# Reading a minibinder's interface with a stress-response barrel protein

A phenylalanine stands out at this site, its ring joining valine and isoleucine side chains in a hydrophobic patch where helix meets sheet. It belongs to our target, a stress-response A/B barrel domain-containing protein from asterids.

Target sequence: MCVSVCVSHGICRSLSLCVYIYSNTHSGGGLRWQMAEFTHLVVVKFKEEVVVEDIIKGLEELVSQVDIVKSFVWGKDIESMEMLRQGFTHAFMMTFGSKDDFTAFQTHPNHMQFSATFSAAIEKIVLLDFPVVAFKTPQ

Starting minibinder, 80 residues: DVLGVDFDSFSPENKKIVRAFRQVSEDIKRMARNGASKASLERNKRRLIRIYEMIEANPEDPQYEALSRLLLIGMIQVFV

Every structure and binding verdict here comes from computation rather than experiment.

Initially, the binder's Ile76, in helix 3, and its terminal Val80 both rest against that ring, target Phe118. Binder helices 1 and 2 meet the target between Asp100 and Met112. Each variant is built on the best design so far, the template, and compared with it.

## Helix 3 and the C-terminus

Problem: Binder Ile76 nestles against target Phe118, Ser119, Ile122 and Ile125, while binder Leu72 grazes Glu123 and Ile125. How does Leu72Gln+Ile76Leu affect affinity?

Solution: Predicted affinity decreases, and no reliable pose emerges. Leucine keeps position 76 hydrophobic, so branching may matter there, though the polar Gln72 could equally be responsible.

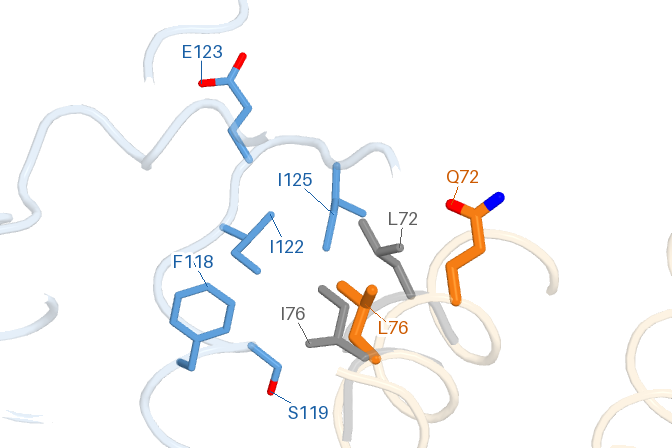
Ile76Leu and Leu72Gln, with old side chains gray and new ones orange, beside target Phe118, Ile122 and Ile125 in blue. In every panel, a dashed line is a polar contact in that particular model; the text goes by what most predictions agree on, which may be fewer bonds.

Problem: Binder Val80 touches target Val42, Phe118 and Ile125, and its backbone hydrogen-bonds to His40 and His111. Binder Leu3, in a loop, has no steady partner. What change do you expect from Leu3Tyr+Val80Arg?

Solution: A large predicted decrease in affinity, with no dependable pose. Burying charged arginine among hydrophobic side chains is the likely cost.

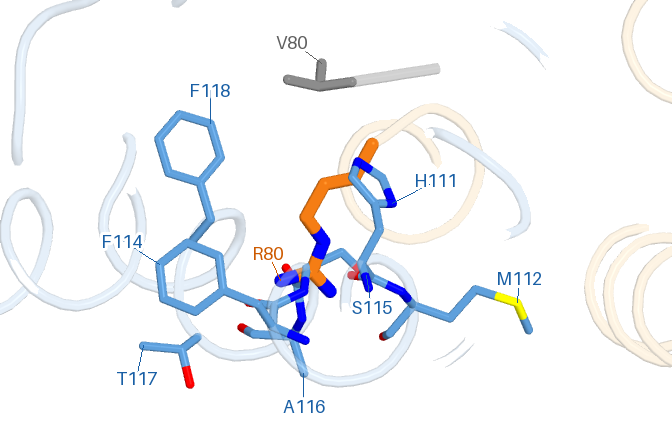
Val80Arg, overlaid on the template's pose, near target His111, Phe114 and Phe118.

Problem: Binder Arg69 lies near the like-charged target Lys47, and binder Phe79 bonds through its backbone to Gln106. If the template acquires Arg69Met+Phe79Ile+Val80Leu, also replacing the valine on the hydrophobic patch, which way does binding move?

Solution: Sharply downward, the prediction says, and placement becomes uncertain. Any relief of charge repulsion seems outweighed, perhaps by a poorer fit at the terminus.

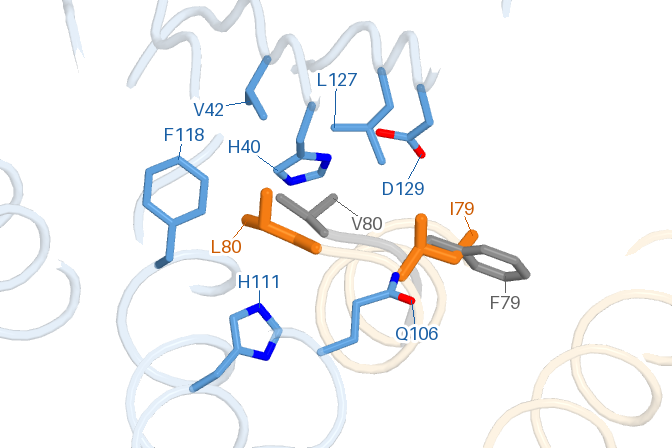
Val80Leu and Phe79Ile near target Val42, Gln106 and Phe118.

Problem: Binder Leu41, in helix 2, brushes target Thr107, and Ile76 sits on the hydrophobic patch. Would skipping Leu41Ile+Ile76Phe mean missing a better binder?

Solution: No, predicted binding falls steeply, leaving no clear pose. An aromatic ring may be too bulky for position 76, although that mutation is not tested alone.

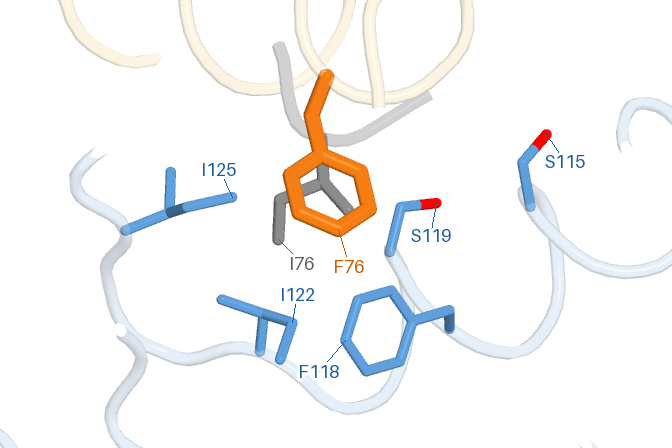
Ile76Phe beside target Phe118, Ile122 and Ile125.

Problem: Next to Ile76 and its hydrophobic contacts, binder Gln77 leans on target Ser115 and hydrogen-bonds to Ser119. How does Ile76Glu+Gln77His alter the interaction?

Solution: The modelled interaction is diminished and its geometry unresolved. Glutamate probably pays to shed water against a nonpolar surface, and histidine may not reproduce glutamine's hydrogen bond.

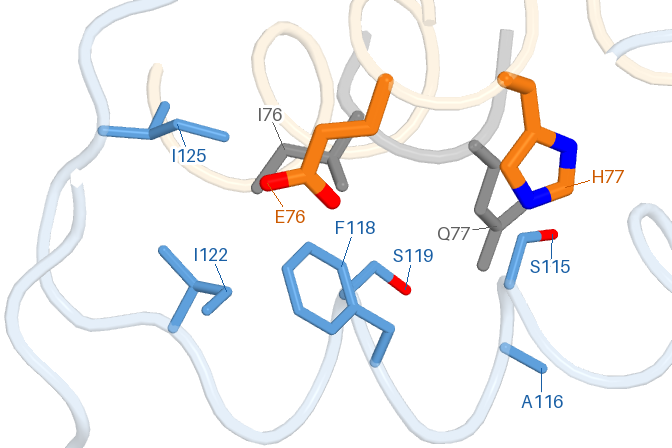
Ile76Glu and Gln77His, overlaid on the template's pose, near target Ser115, Phe118 and Ser119.

## Helices 1 and 2, alongside the C-terminus

Problem: Binder Lys38, in helix 2, forms a salt bridge with target Asp100, and Lys29, in helix 1, skims target Met112. Would Lys29Ile+Lys38His bind more weakly or more strongly?

Solution: More weakly, by prediction, and without a trustworthy pose. Histidine is mostly uncharged at neutral pH, so losing the bridge is one plausible cause.

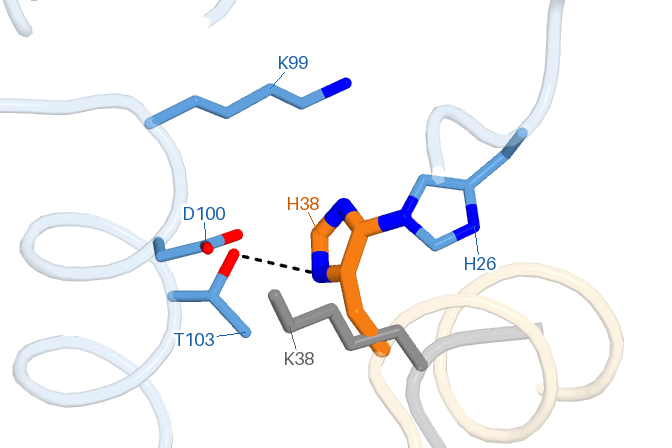
Lys38His near target Lys99, Asp100 and Thr103.

Problem: Binder Met31, in helix 1, has no lasting target contact, while Phe79 makes its backbone bond to target Gln106. What does Met31Phe+Phe79Leu do to affinity?

Solution: Predicted affinity increases, and this becomes the template. Phe31 reaches target Met112, and Leu79 keeps the backbone bond. The pose shifts: binder Ala32 moves from target Thr107 to Gln113, and binder Ala36 pairs with Thr107 backbone to backbone. The salt bridge disappears, as does binder Arg33's contact with Met112. Aromatic packing against methionine plausibly helps, but neither mutation is isolated.

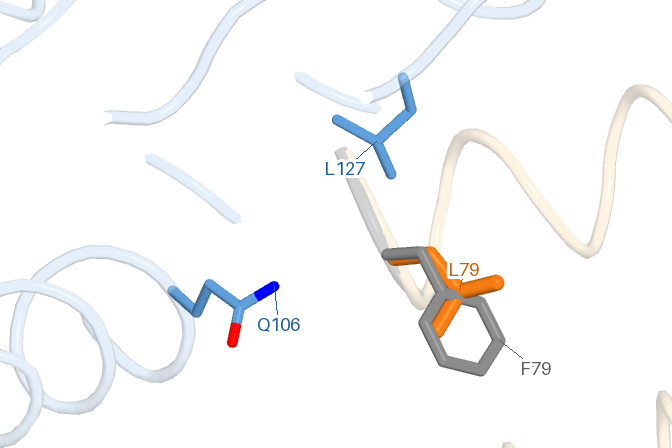
Phe79Leu beside target Gln106 and Leu127.

Problem: Binder Ala36, in a loop, now holds target Thr107, and Ile28, in helix 1, just reaches target Met112. What affinity change should Ile28Met+Ala36Tyr bring?

Solution: A computed decrease. Both new side chains press on Met112, and Tyr36 retains Thr107, but binder Phe31, Ala32 and Gln77 lose their packing on Met112, Gln113 and Ser119, respectively. The newcomers may displace more useful contacts.

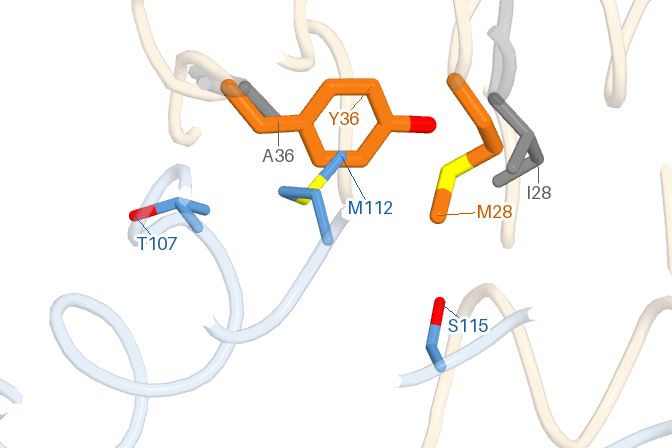
Ala36Tyr and Ile28Met around target Thr107 and Met112.

Problem: Binder Lys38 now rests on target Thr103, and Val80 still occupies the hydrophobic patch. Give the template Lys38Met+Val80Phe, and where does binding go?

Solution: Probably nowhere; the prediction is about level, so the template stays. Met38 keeps Thr103. Phe80 preserves the histidine bonds and the packing on target Val42 and Phe118, trading Ile125 for His111, Phe114 and Ser115. Apparently a ring can fit here.

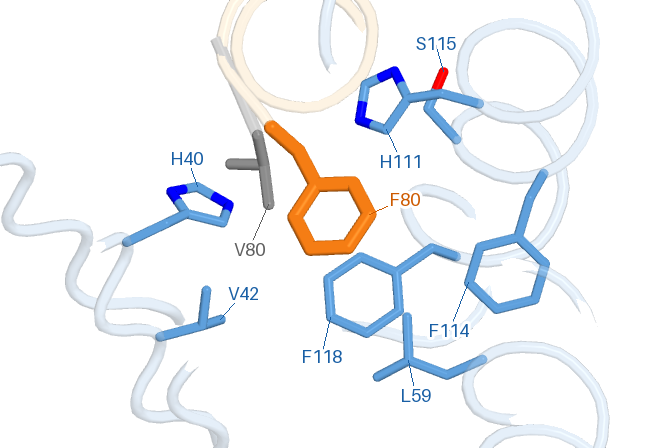
Val80Phe among target Val42, His111, Phe114 and Phe118.

## Hydrogen bonds along the binder's C-terminal stretch

Problem: Binder Arg69 now hydrogen-bonds to the backbone of target Ile122 and Glu123, Gln77 to target Ser119, and the Leu79 backbone to target Gln106. Would passing over Arg69Phe+Gln77Tyr+Leu79Gln cost us a better binder?

Solution: No, modelled binding is far weaker, with no settled pose. Losing side-chain hydrogen bonds may contribute, as may making position 79 polar.

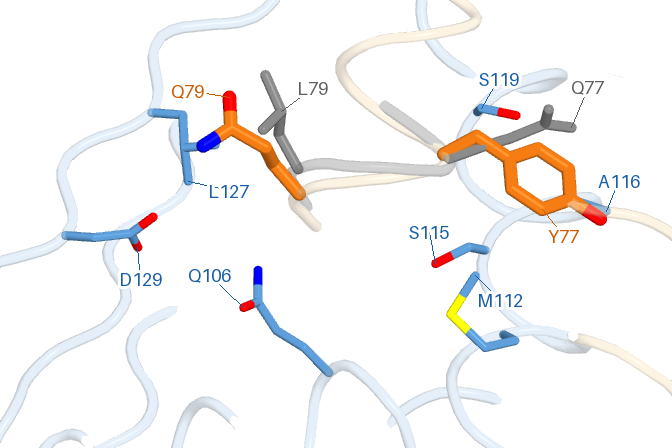
Gln77Tyr and Leu79Gln near target Gln106, Ser115 and Ser119.

Problem: Binder Ala32 touches target Gln113, while the backbones of Leu79 and Val80 hold target Gln106, His40 and His111. What happens to the interaction with Ala32Arg+Leu79Ser+Val80Asn?

Solution: It is predicted to be greatly diminished, and no convincing pose appears. The same backbone groups remain available, which suggests that side chains matter, perhaps through lost hydrophobic burial or crowding at position 32.

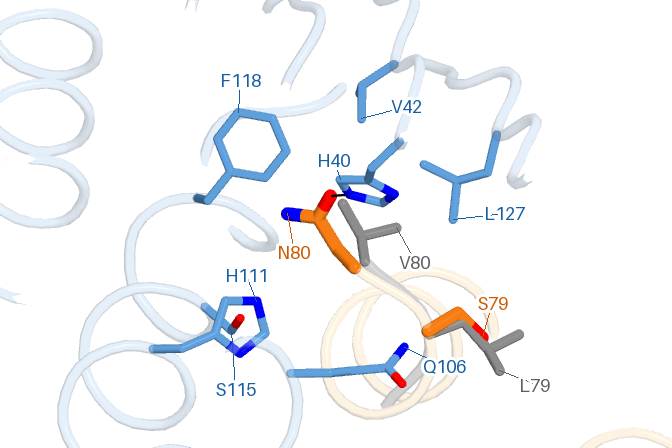
Val80Asn and Leu79Ser near target His40, Gln106 and His111.

Problem: Binder Phe31 and Ala32 lie against target Met112 and Gln113, and Val80 against the hydrophobic patch. Is Phe31Val+Ala32Met+Val80Ser weaker or stronger than the template?

Solution: Far weaker, as computed, with its placement in doubt. Serine offers little nonpolar surface and valine lacks phenylalanine's reach, so both regions may suffer.

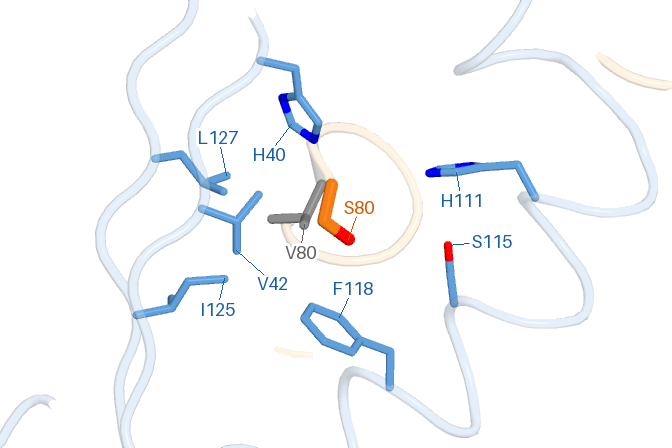
Val80Ser beside target Val42, Phe118 and Ile125.

## The target's helical face and its edges

Problem: In helix 3, binder Val78 only grazes target Gln106, the partner of Leu79's backbone. How does Val78Leu+Leu79Phe affect affinity?

Solution: Predicted affinity increases, giving a new template. Leu78 lightly touches Gln106 and Met112, and the restored Phe79 keeps the backbone bond. Binder Ala32 gains packing on Met112 and binder Lys45 bonds to Gln106, while Gln77 lets go of target Ser119. The mutated residues' own contacts explain little, so the benefit may be indirect.

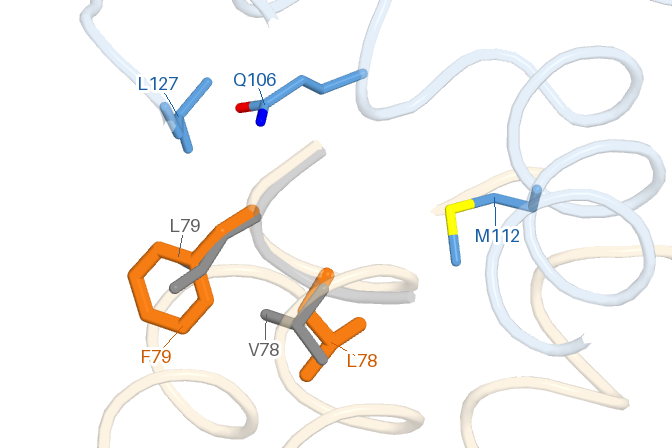
Leu79Phe and Val78Leu near target Gln106, Met112 and Leu127.

Problem: Binder Ile73, in helix 3, scarcely meets target Ser119. Its neighbour Gly74 and helix 1's Arg22 have no steady target partner. What do you expect from Arg22Leu+Ile73Tyr+Gly74Leu?

Solution: An increase in computed affinity, and all three mutations enter the template. Tyr73 covers target Ser119 and Ala120, with a backbone hydrogen bond to Ser119, although binder Arg69 loses its bonds. Neither leucine engages the target steadily. The ring's broad surface may help, and replacing glycine may stabilize the helix, but we cannot separate these effects.

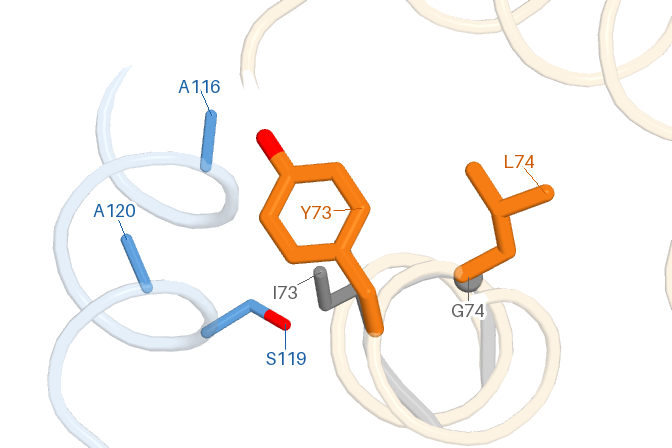
Ile73Tyr and Gly74Leu near target Ala116, Ser119 and Ala120.

Problem: Binder Ile28 now sits against target Met112, and Leu72 skims target Ser119, Glu123 and Ile125. If the template acquires Ile28Asn+Leu72Lys, which way does binding move?

Solution: Downward, according to the prediction. Asn28 still meets Met112, Lys72 bonds to Glu123's backbone, and binder Gln77 gains a backbone bond with target Ser115. These bonds may not repay the cost of stripping water from polar groups.

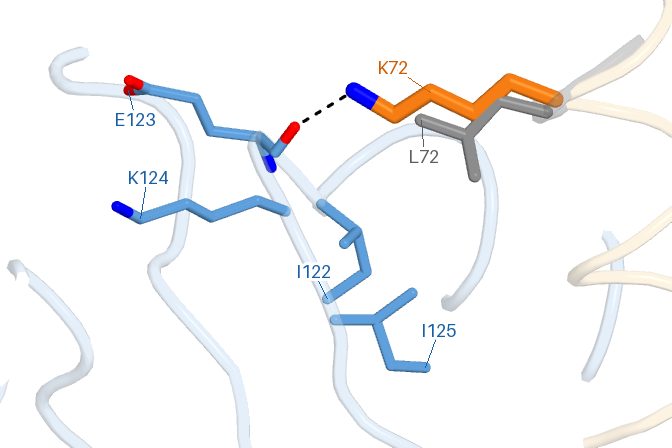
Leu72Lys beside target Glu123, Lys124 and Ile125.

Problem: Binder Ala32 fits against target Met112 and Gln113, with a backbone bond to the latter, and Phe79's backbone holds target Gln106. Would omitting Ala32Asn+Phe79Tyr mean overlooking a better binder?

Solution: No, predicted binding declines sharply. The backbone bonds survive, but Asn32 leaves Met112 and binder Lys45 loses its bond to Gln106. Added bulk or polarity at either position may disturb a close fit.

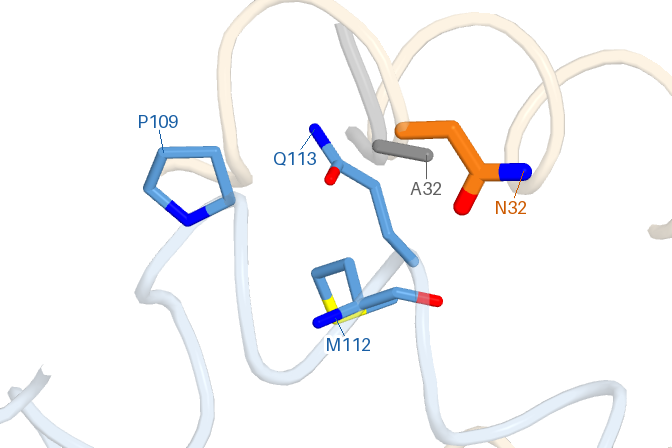
Ala32Asn near target Pro109, Met112 and Gln113.

Problem: Binder loop residue Ser37 brushes target Thr107, Leu78 grazes target Gln106 and Met112, and Val80 holds the hydrophobic patch. How does Ser37Phe+Leu78Phe+Val80Met alter the interaction?

Solution: The modelled interaction is much diminished, and the pose shifts. Phe37 settles on Thr107 and Phe78 only skims Gln106. Met80 keeps the histidine bonds and Phe118 but loses Val42 and Ile125. Binder Ala32 also releases Gln113, and Ala36 its bond to Thr107. The larger side chains together may unseat the binder.

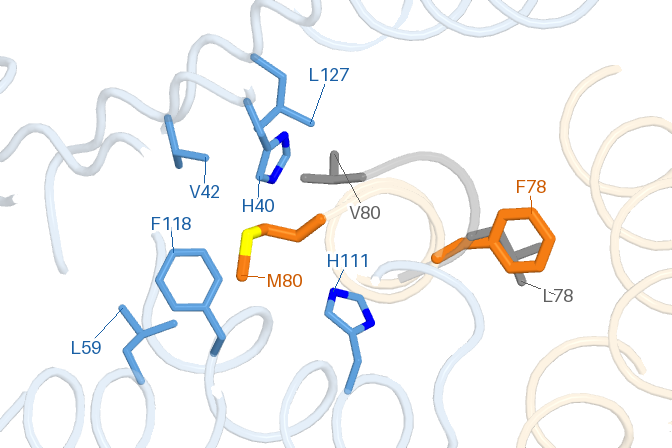
Val80Met and Leu78Phe near target Val42, His111 and Phe118, with the template overlaid on the new pose.

Problem: Binder Lys45, in helix 2, hydrogen-bonds to target Gln106, and Gln77 now lies along target Ser115, Ala116 and Ser119. Would Lys45Glu+Gln77Arg bind more weakly or more strongly?

Solution: Much more weakly, by prediction. Arg77 adds hydrogen bonds with Met112, Ser115 and Ser119, but the pose moves. Glu45 merely brushes target Leu17 and Val19, binder Arg69 approaches the like-charged Lys47, and binder Ile28, Phe31 and Ala32 all lose their packing on Met112. That loss probably outweighs the new bonds.

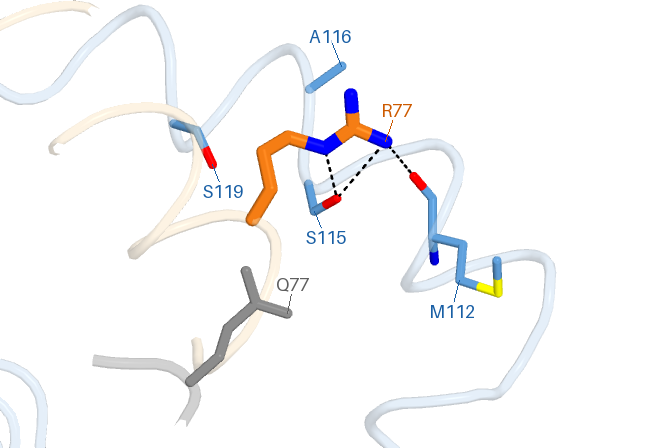
Gln77Arg near target Met112, Ser115 and Ser119, with the template overlaid on the new pose.

## The whole interface

The best design carries Arg22Leu+Met31Phe+Ile73Tyr+Gly74Leu+Val78Leu, with position 79 back at phenylalanine. Its interface is modelled with confidence, and it is predicted to bind far better than the start.

Final sequence: DVLGVDFDSFSPENKKIVRAFLQVSEDIKRFARNGASKASLERNKRRLIRIYEMIEANPEDPQYEALSRLLLYLMIQLFV

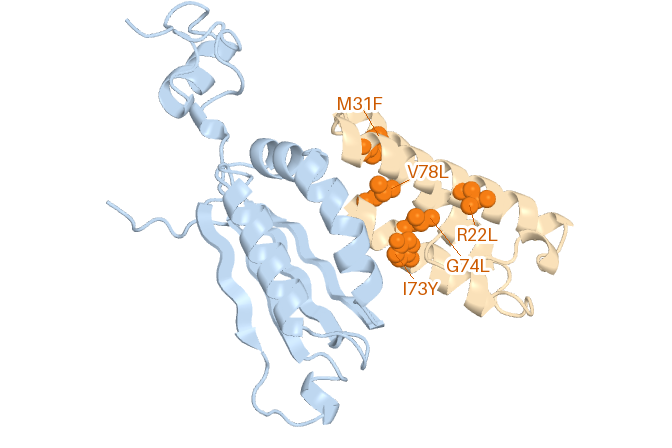
The final complex, with the target pale blue, the binder pale orange and side chains that differ from the start as orange spheres.

So what does this target want? The predictions favor hydrophobic side chains of suitable shape around its Phe118: isoleucine at binder position 76 and valine at 80, where phenylalanine also appears tolerated. The backbone of binder residues 79 and 80 should reach target Gln106, His40 and His111, with phenylalanine or leucine at 79.

Around target Met112, they favor the binder's nonpolar Ile28, aromatic Phe31 and small Ala32. Binder Ala36 supports this arrangement at target Thr107, Lys45 donates a hydrogen bond to target Gln106, and Tyr73 spreads over target Ser119 and Ala120.

Because every variant combines mutations, these preferences are inferences. With that caution, the predictions argue against polar replacements at binder positions 76, 79 and 80, and against extra bulk or hydrogen bonds that come at the expense of packing on target Met112.